# A minibinder against a Neptunomonas acetyltransferase domain

The target was an acetyltransferase (GNAT) domain-containing protein from Neptunomonas, possibly represented here by a single domain. Its binding site combined strands, helices and loops, and was rich in aromatic and positively charged side chains.

Target sequence: MSSDVDYHIQPILPEQRPQLAQFYKRNQYKGKVKATDRSWIMTDINGQIVGAARLCQQAGFTLLRGVWIDKTLRGQGRGSQLLRYLNATGVLTNSYCFPYLHLESFYRRQGFVQVSLVPASLQPVLARYNRCDEQVLLMSLVS

Starting binder, 79 residues: GLPISMEEAERIAREAVRLPPGNEQDAEEQFIGTLKEALGESADAEVDEETQREMEELFGRFSLRAIRAHTEELARENQ

Backbone model:
Amino acid sequence: MSSDVDYHIQPILPEQRPQLAQFYKRNQYKGKVKATDRSWIMTDINGQIVGAARLCQQAGFTLLRGVWIDKTLRGQGRGSQLLRYLNATGVLTNSYCFPYLHLESFYRRQGFVQVSLVPASLQPVLARYNRCDEQVLLMSLVS
Amino acid sequence: GLPISMEEAERIAREAVRLPPGNEQDAEEQFIGTLKEALGESADAEVDEETQREMEELFGRFSLRAIRAHTEELARENQ
Repeated sequence: MSSDVDYHIQPILPEQRPQLAQFYKRNQYKGKVKATDRSWIMTDINGQIVGAARLCQQAGFTLLRGVWIDKTLRGQGRGSQLLRYLNATGVLTNSYCFPYLHLESFYRRQGFVQVSLVPASLQPVLARYNRCDEQVLLMSLVS
Repeated sequence: GLPISMEEAERIAREAVRLPPGNEQDAEEQFIGTLKEALGESADAEVDEETQREMEELFGRFSLRAIRAHTEELARENQ
């Protein structure tokens, strides 16, 4: 059983961007990383990237995207470890995400809460995601 | 619009919604990137606004079904 101390989380350095791209490719992630995104990586004891997350600017808001853990490590708490690190550094404050309803408790444990007064610029996005049924939440971290 | 079968679009949507830690925005991004590659573009290729809207609408068509199927699958695994 692996331990939290076996993994290191840091903001990405520019020279590490090729390794992040290889990690995403190896894990079939199709997301577009923009130059304005802020990325963090999780590395194992050998220095290999095994997890990542990014904060993206959209419509005047900061969105948490691309929380991705290597397939061989999923189900071991690494995603929670990554989000706890980000929360502890304060970078998730006032960030938003659109989690599925069945994952509400996961995000709530990390400090996110459902937004009841949806910002005007995000209303069309949320409405589009929930056109037939309300399966998608808008959550924000208000430290 | 887009030159892709509804069966293939649904398959891609089902794969996208299974992504950890399951959220619609990442799933939509995954769907669109996969669709771009299926159409011969890179996953991060720029497309015009109308094409972008068509891809978003196509994802929205199948995402609810895909989420429900995934949620039902998880419920069965816990029995």

Nothing was measured at the bench; all structures and outcomes described here were computed. Each round made one change to the working design, the best binder up to that point, and was judged against it.

1. E24→A shortened a glutamate in binder helix 2 that hydrogen-bonded to target Y100 and lay against Y129 and V136. The modelled interaction got stronger, and the change was kept. Alanine gave up the bond to Y100 but retained these neighbours and a backbone hydrogen bond with target F98, while binder E57 gained a salt bridge to target R131. A methyl group probably suited these largely nonpolar surroundings better than a charge, which is costly to remove from water.

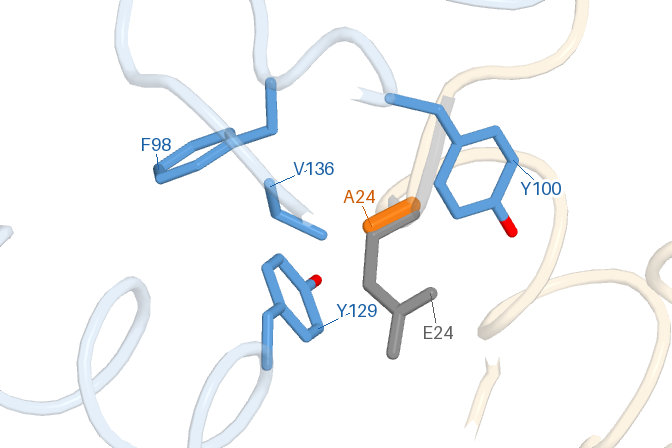
E24→A with target F98, Y100, Y129 and V136; the old side chain is gray, the new one orange and the target residues blue. The close-ups each come from a single predicted structure, whose polar contacts are dashed; the text follows the consensus of the predictions, so the two can differ.

2. T34→M lengthened a helix 2 threonine that only grazed target K30. Predicted binding was about the same, so threonine stayed. Methionine rested against the lysine, but the added contact apparently counted for little.

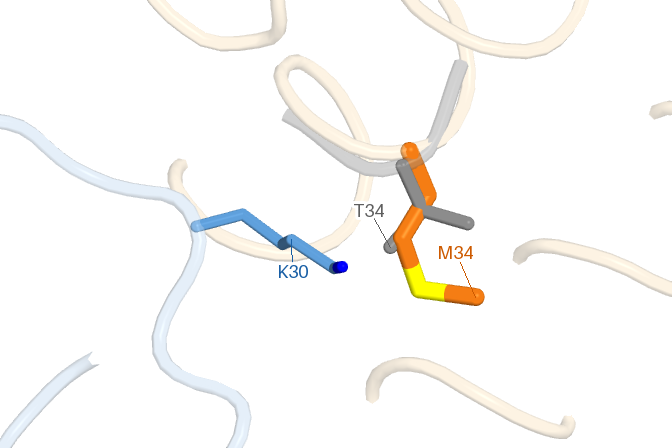
T34→M beside target K30.

3. S63→L replaced a helix 3 serine that had no lasting contact with the target. The change was computed to be favorable and entered the working design. Leucine reached target Y129, and binder D26 gained a salt bridge to target R65. Covering the tyrosine ring with a nonpolar side chain was the likely benefit.

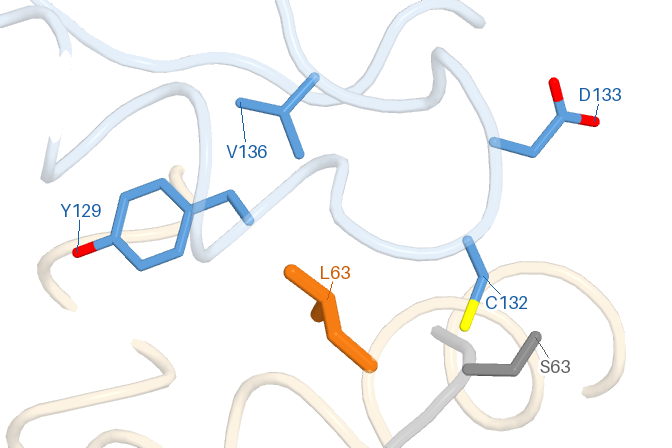
S63→L with target Y129, C132, D133 and V136.

4. D26→L removed a helix 2 aspartate that paired with target R65 and hydrogen-bonded to Y29 and the backbone of G66. The modelled interaction hardly shifted, and aspartate was retained. Leucine lay against target Y29 and W68, so aromatic contact may have offset the lost polar bonds.

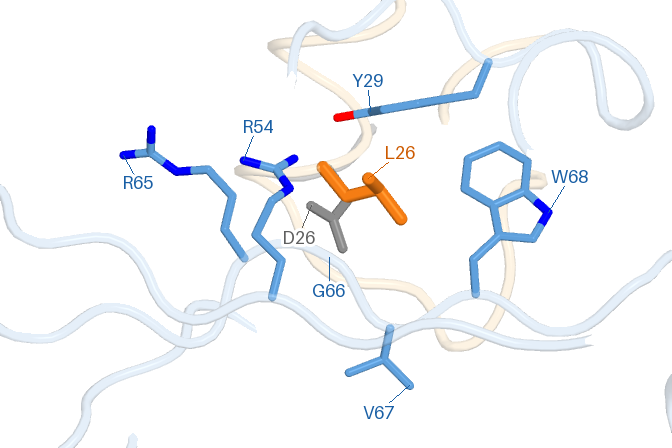
D26→L with target Y29, R65, G66 and W68.

5. L64→A trimmed a helix 3 leucine that touched target C132, D133 and Q135. This variant was predicted to bind far more tightly and became the working design. Alanine still met D133 and Q135, while binder I67 gained contact with target Q135 and binder L74 with target H102. Less bulk may have let the helix settle closer to these target loops.

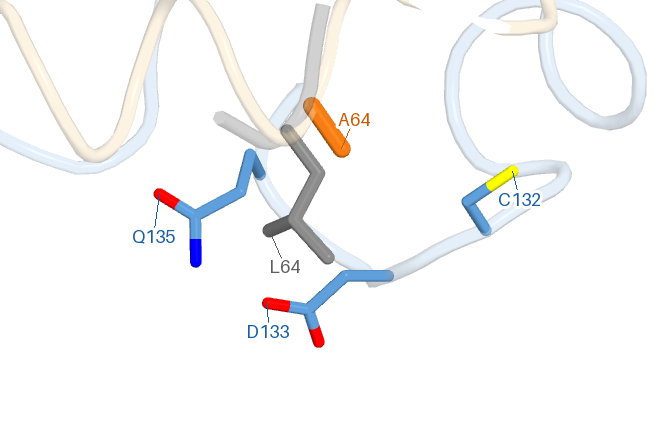
L64→A with target C132, D133 and Q135.

6. T71→L exchanged a helix 3 threonine that touched and hydrogen-bonded to target H102. With predicted binding essentially level, the change was set aside. Leucine kept the contact without the hydrogen bond, suggesting that this bond was dispensable.

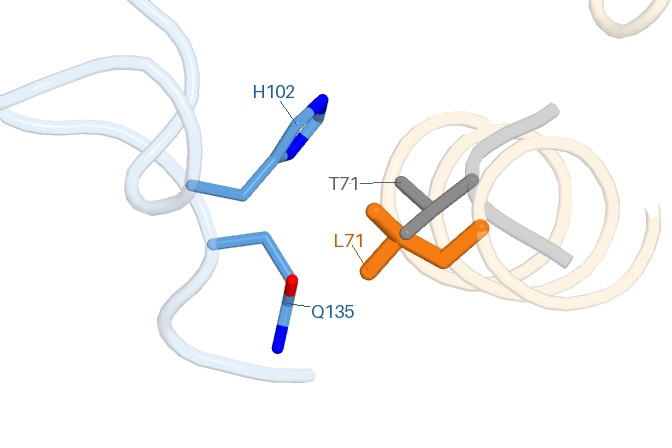
T71→L with target H102 and Q135.

7. G60→R placed a long, positive side chain in helix 3, where glycine had only brushed target R128, R131 and C132. The modelled interaction got weaker, and glycine remained. The arginine touched R128 but brought its charge close to both target arginines, making repulsion the probable cause.

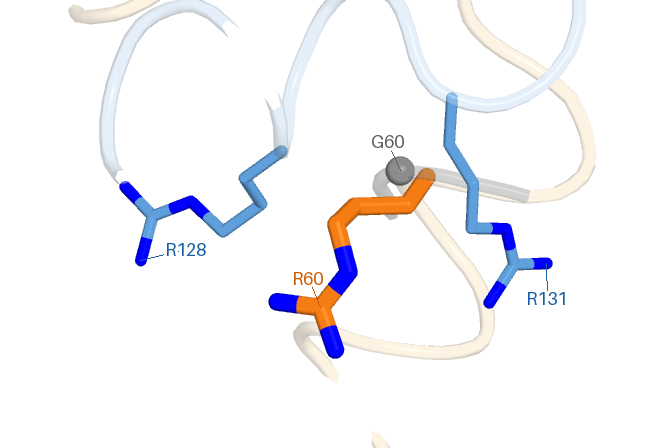
G60→R with target R128 and R131.

8. T34→Q put an amide in place of the helix 2 threonine, which by now rested on target K30. The computed effect was negligible, and the working design stood. Glutamine made the same contact, seemingly gaining nothing from its longer reach.

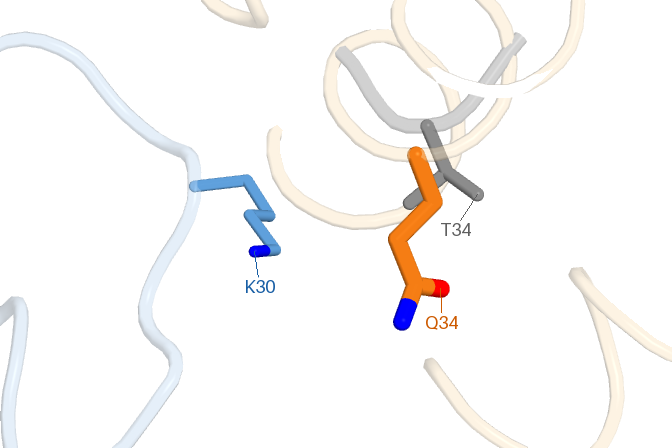
T34→Q beside target K30.

9. A27→R enlarged a helix 2 alanine that lay just within reach of target Y100. Predicted binding was much weaker, so the change was dropped. Arginine pressed against target W68 and Y100, while binder E29 lost its hydrogen bond to the target K32 backbone and binder L74 left target H102. The added bulk plausibly disturbed the seating of both helices.

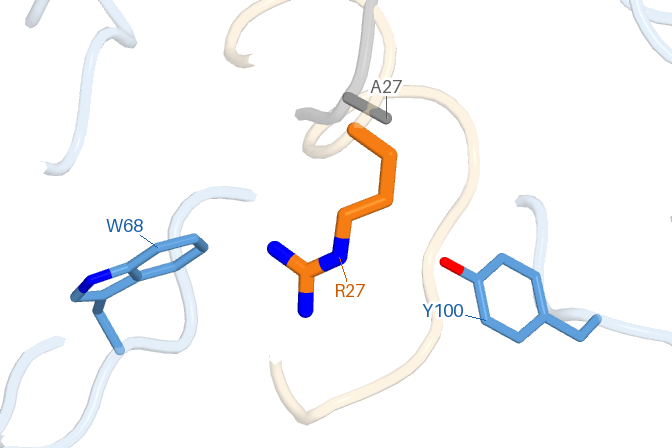
A27→R with target W68 and Y100.

10. D44→W replaced an aspartate in a binder loop that made only glancing contact with target K32. The variant was predicted to bind about as tightly and was not adopted. Tryptophan leaned on K32 and hydrogen-bonded to the target K30 backbone, but binder E29 lost its bond to the K32 backbone, perhaps an even trade.

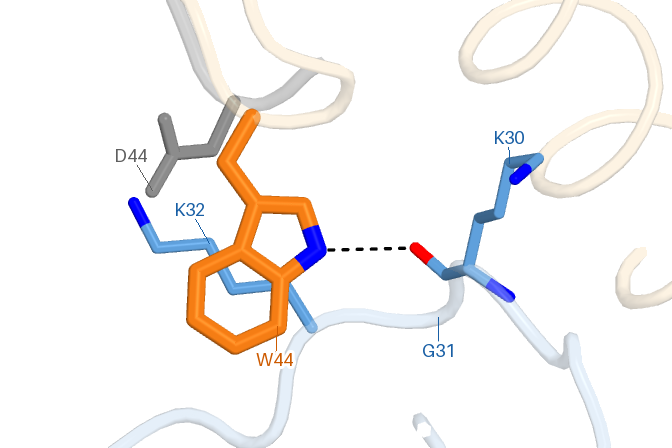
D44→W with target K30, G31 and K32.

11. T34→E introduced a negative charge where the helix 2 threonine met target K30. The modelled interaction held steady, and threonine was left in place. Glutamate touched the lysine without forming a salt bridge. Together with methionine and glutamine, this pointed to a tolerant position.

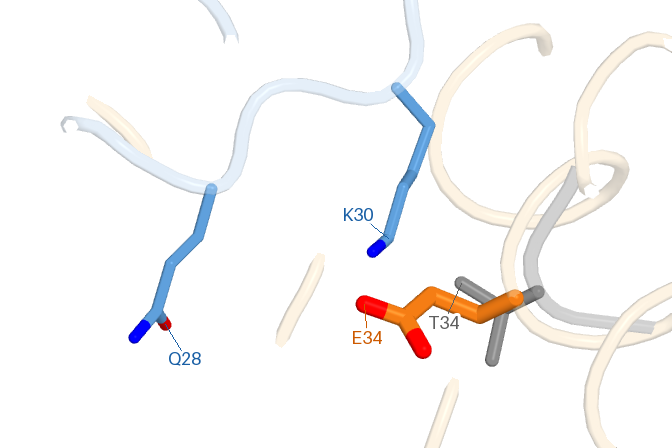
T34→E with target Q28 and K30.

12. R61→W swapped a helix 3 arginine that skirted target R131 and C132. The change was computed to be roughly neutral and was not carried forward. Tryptophan made fuller contact with both residues, and the contacts did not explain why this brought no benefit.

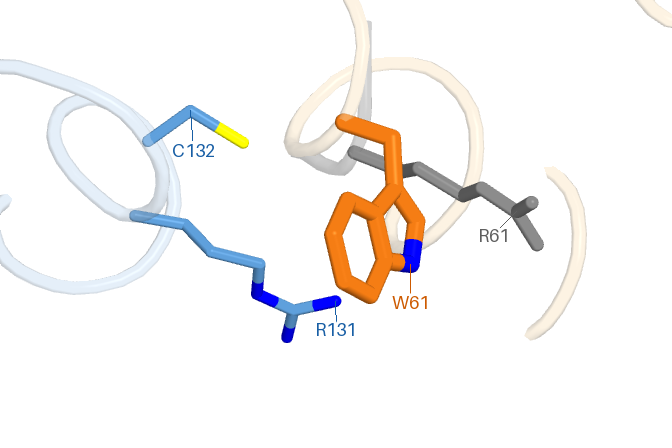
R61→W with target R131 and C132.

13. A24→R lengthened the helix 2 alanine that sat against target Y129 and V136 and shared a backbone hydrogen bond with F98. It was predicted to impair binding severely, and alanine was kept. Arginine preserved the backbone bond and reached target Y100, but its charge approached target R128, and binder E28 lost its hold on Y129. Repulsion and crowding probably both contributed; alanine had now outranked long side chains of either charge.

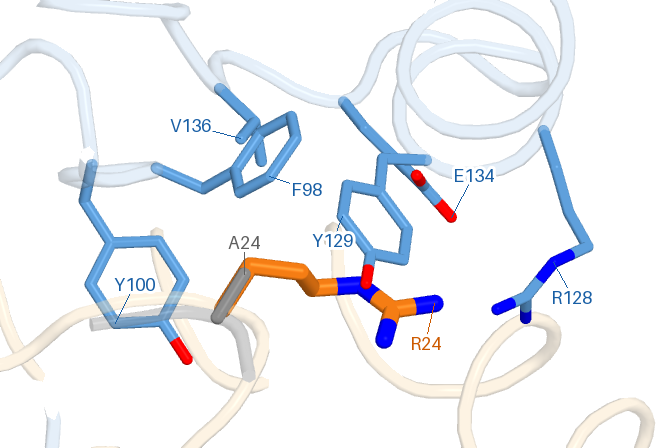
A24→R with target F98, Y100, R128, Y129 and V136.

14. E28→V removed a helix 2 glutamate that formed a salt bridge with target R128 and a hydrogen bond with Y129. The variant was predicted to bind far more weakly and was discarded. Valine still touched Y129 but could make neither polar bond, and binder E56 and F59 lost their packing against target R128 and Y129, respectively. The carboxylate appeared to anchor this part of the interface.

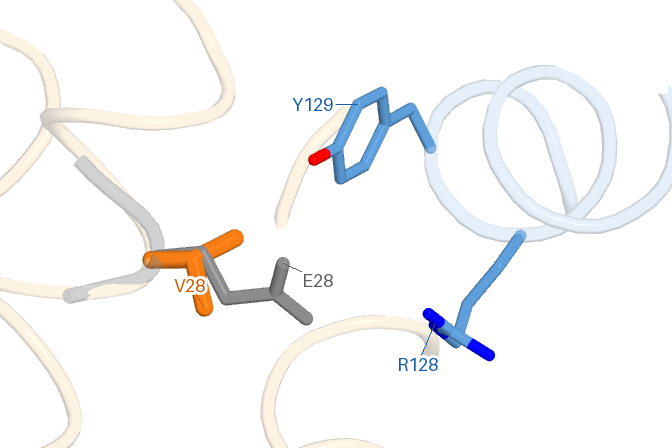
E28→V with target R128 and Y129.

15. V17→I added one carbon to a helix 1 valine lying against target Y100. The change was computed to be unfavorable, so valine stayed. Isoleucine met the same tyrosine, but binder E29 lost its bonds to target R54 and the K32 backbone, and binder N23 its bond to the backbone of target L64. The local contact offered no explanation, though the extra bulk may have shifted the binder.

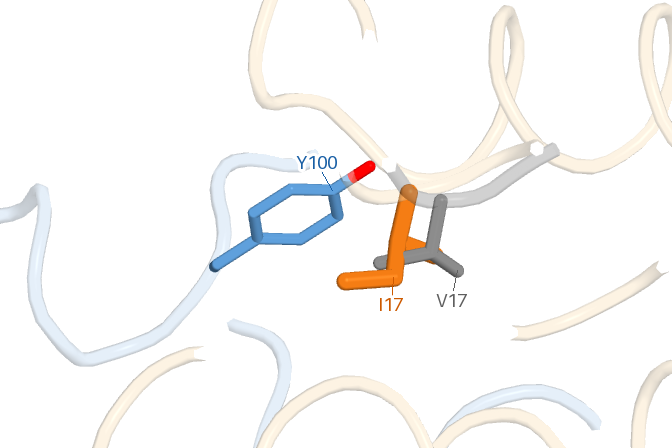
V17→I beside target Y100.

16. I67→E put a charge in helix 3, where isoleucine had nestled against target Y100 and Q135. The modelled interaction got much weaker, and the change was rejected. Glutamate still touched Y100 and hydrogen-bonded to target H102, but it left Q135, and Y100 lost both its contact with binder V17 and its backbone bond with binder G22. A nonpolar side chain here probably supported the whole arrangement around the tyrosine.

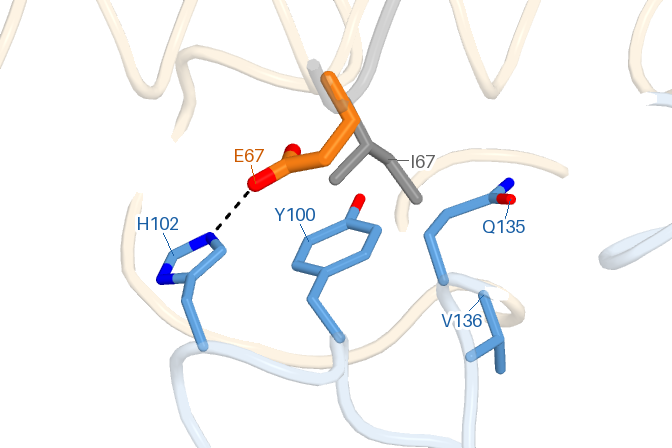
I67→E with target Y100, H102, Q135 and V136.

17. E37→T shortened a helix 2 glutamate that formed a salt bridge with target K30. Predicted binding was little altered, and the working design kept glutamate. Threonine scarcely reached the lysine, suggesting that the ion pair had contributed little, as is common where water can compete.

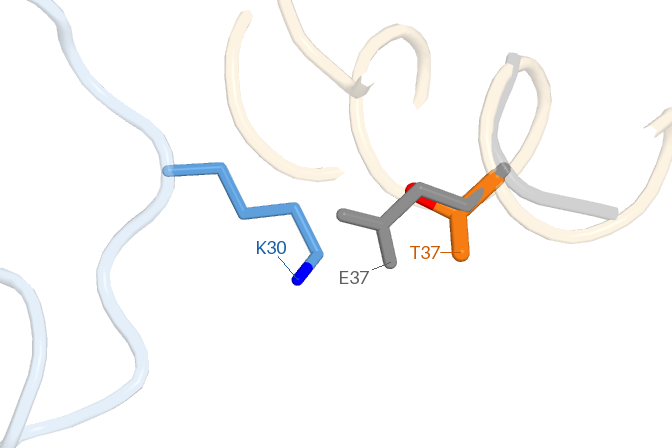
E37→T beside target K30.

The best design of the series carried E24→A + S63→L + L64→A. It was predicted to bind far more tightly than the starting binder, and its interface was modelled with confidence.

Final sequence: GLPISMEEAERIAREAVRLPPGNAQDAEEQFIGTLKEALGESADAEVDEETQREMEELFGRFLARAIRAHTEELARENQ

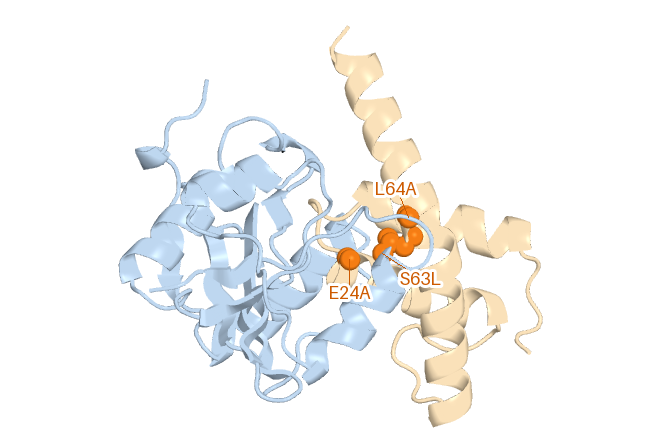
The final complex, with the target pale blue, the binder pale orange and the side chains that differ from the start as orange spheres.

The predictions favored a binder that fitted helices 2 and 3 closely around target Y100 and Y129 and the loop bearing D133 and Q135. On the binder, they favored small side chains at A24, A27 and A64, larger nonpolar ones at L63 and I67, valine over isoleucine at position 17, and an acidic E28 facing target R128 and Y129. Binder Q25, E29 and Q30 supplied further polar bonds in the model, though they were never varied.

Predicted binding suffered with long charged side chains at binder positions 24 and 27, a carboxylate at 67, the loss of one at 28, or an arginine at 60 beside target R128 and R131. Binder positions 26, 34, 37, 44, 61 and 71 tolerated the changes tried. Against this target, the predictions rewarded close fit and well-placed charge more consistently than added contact.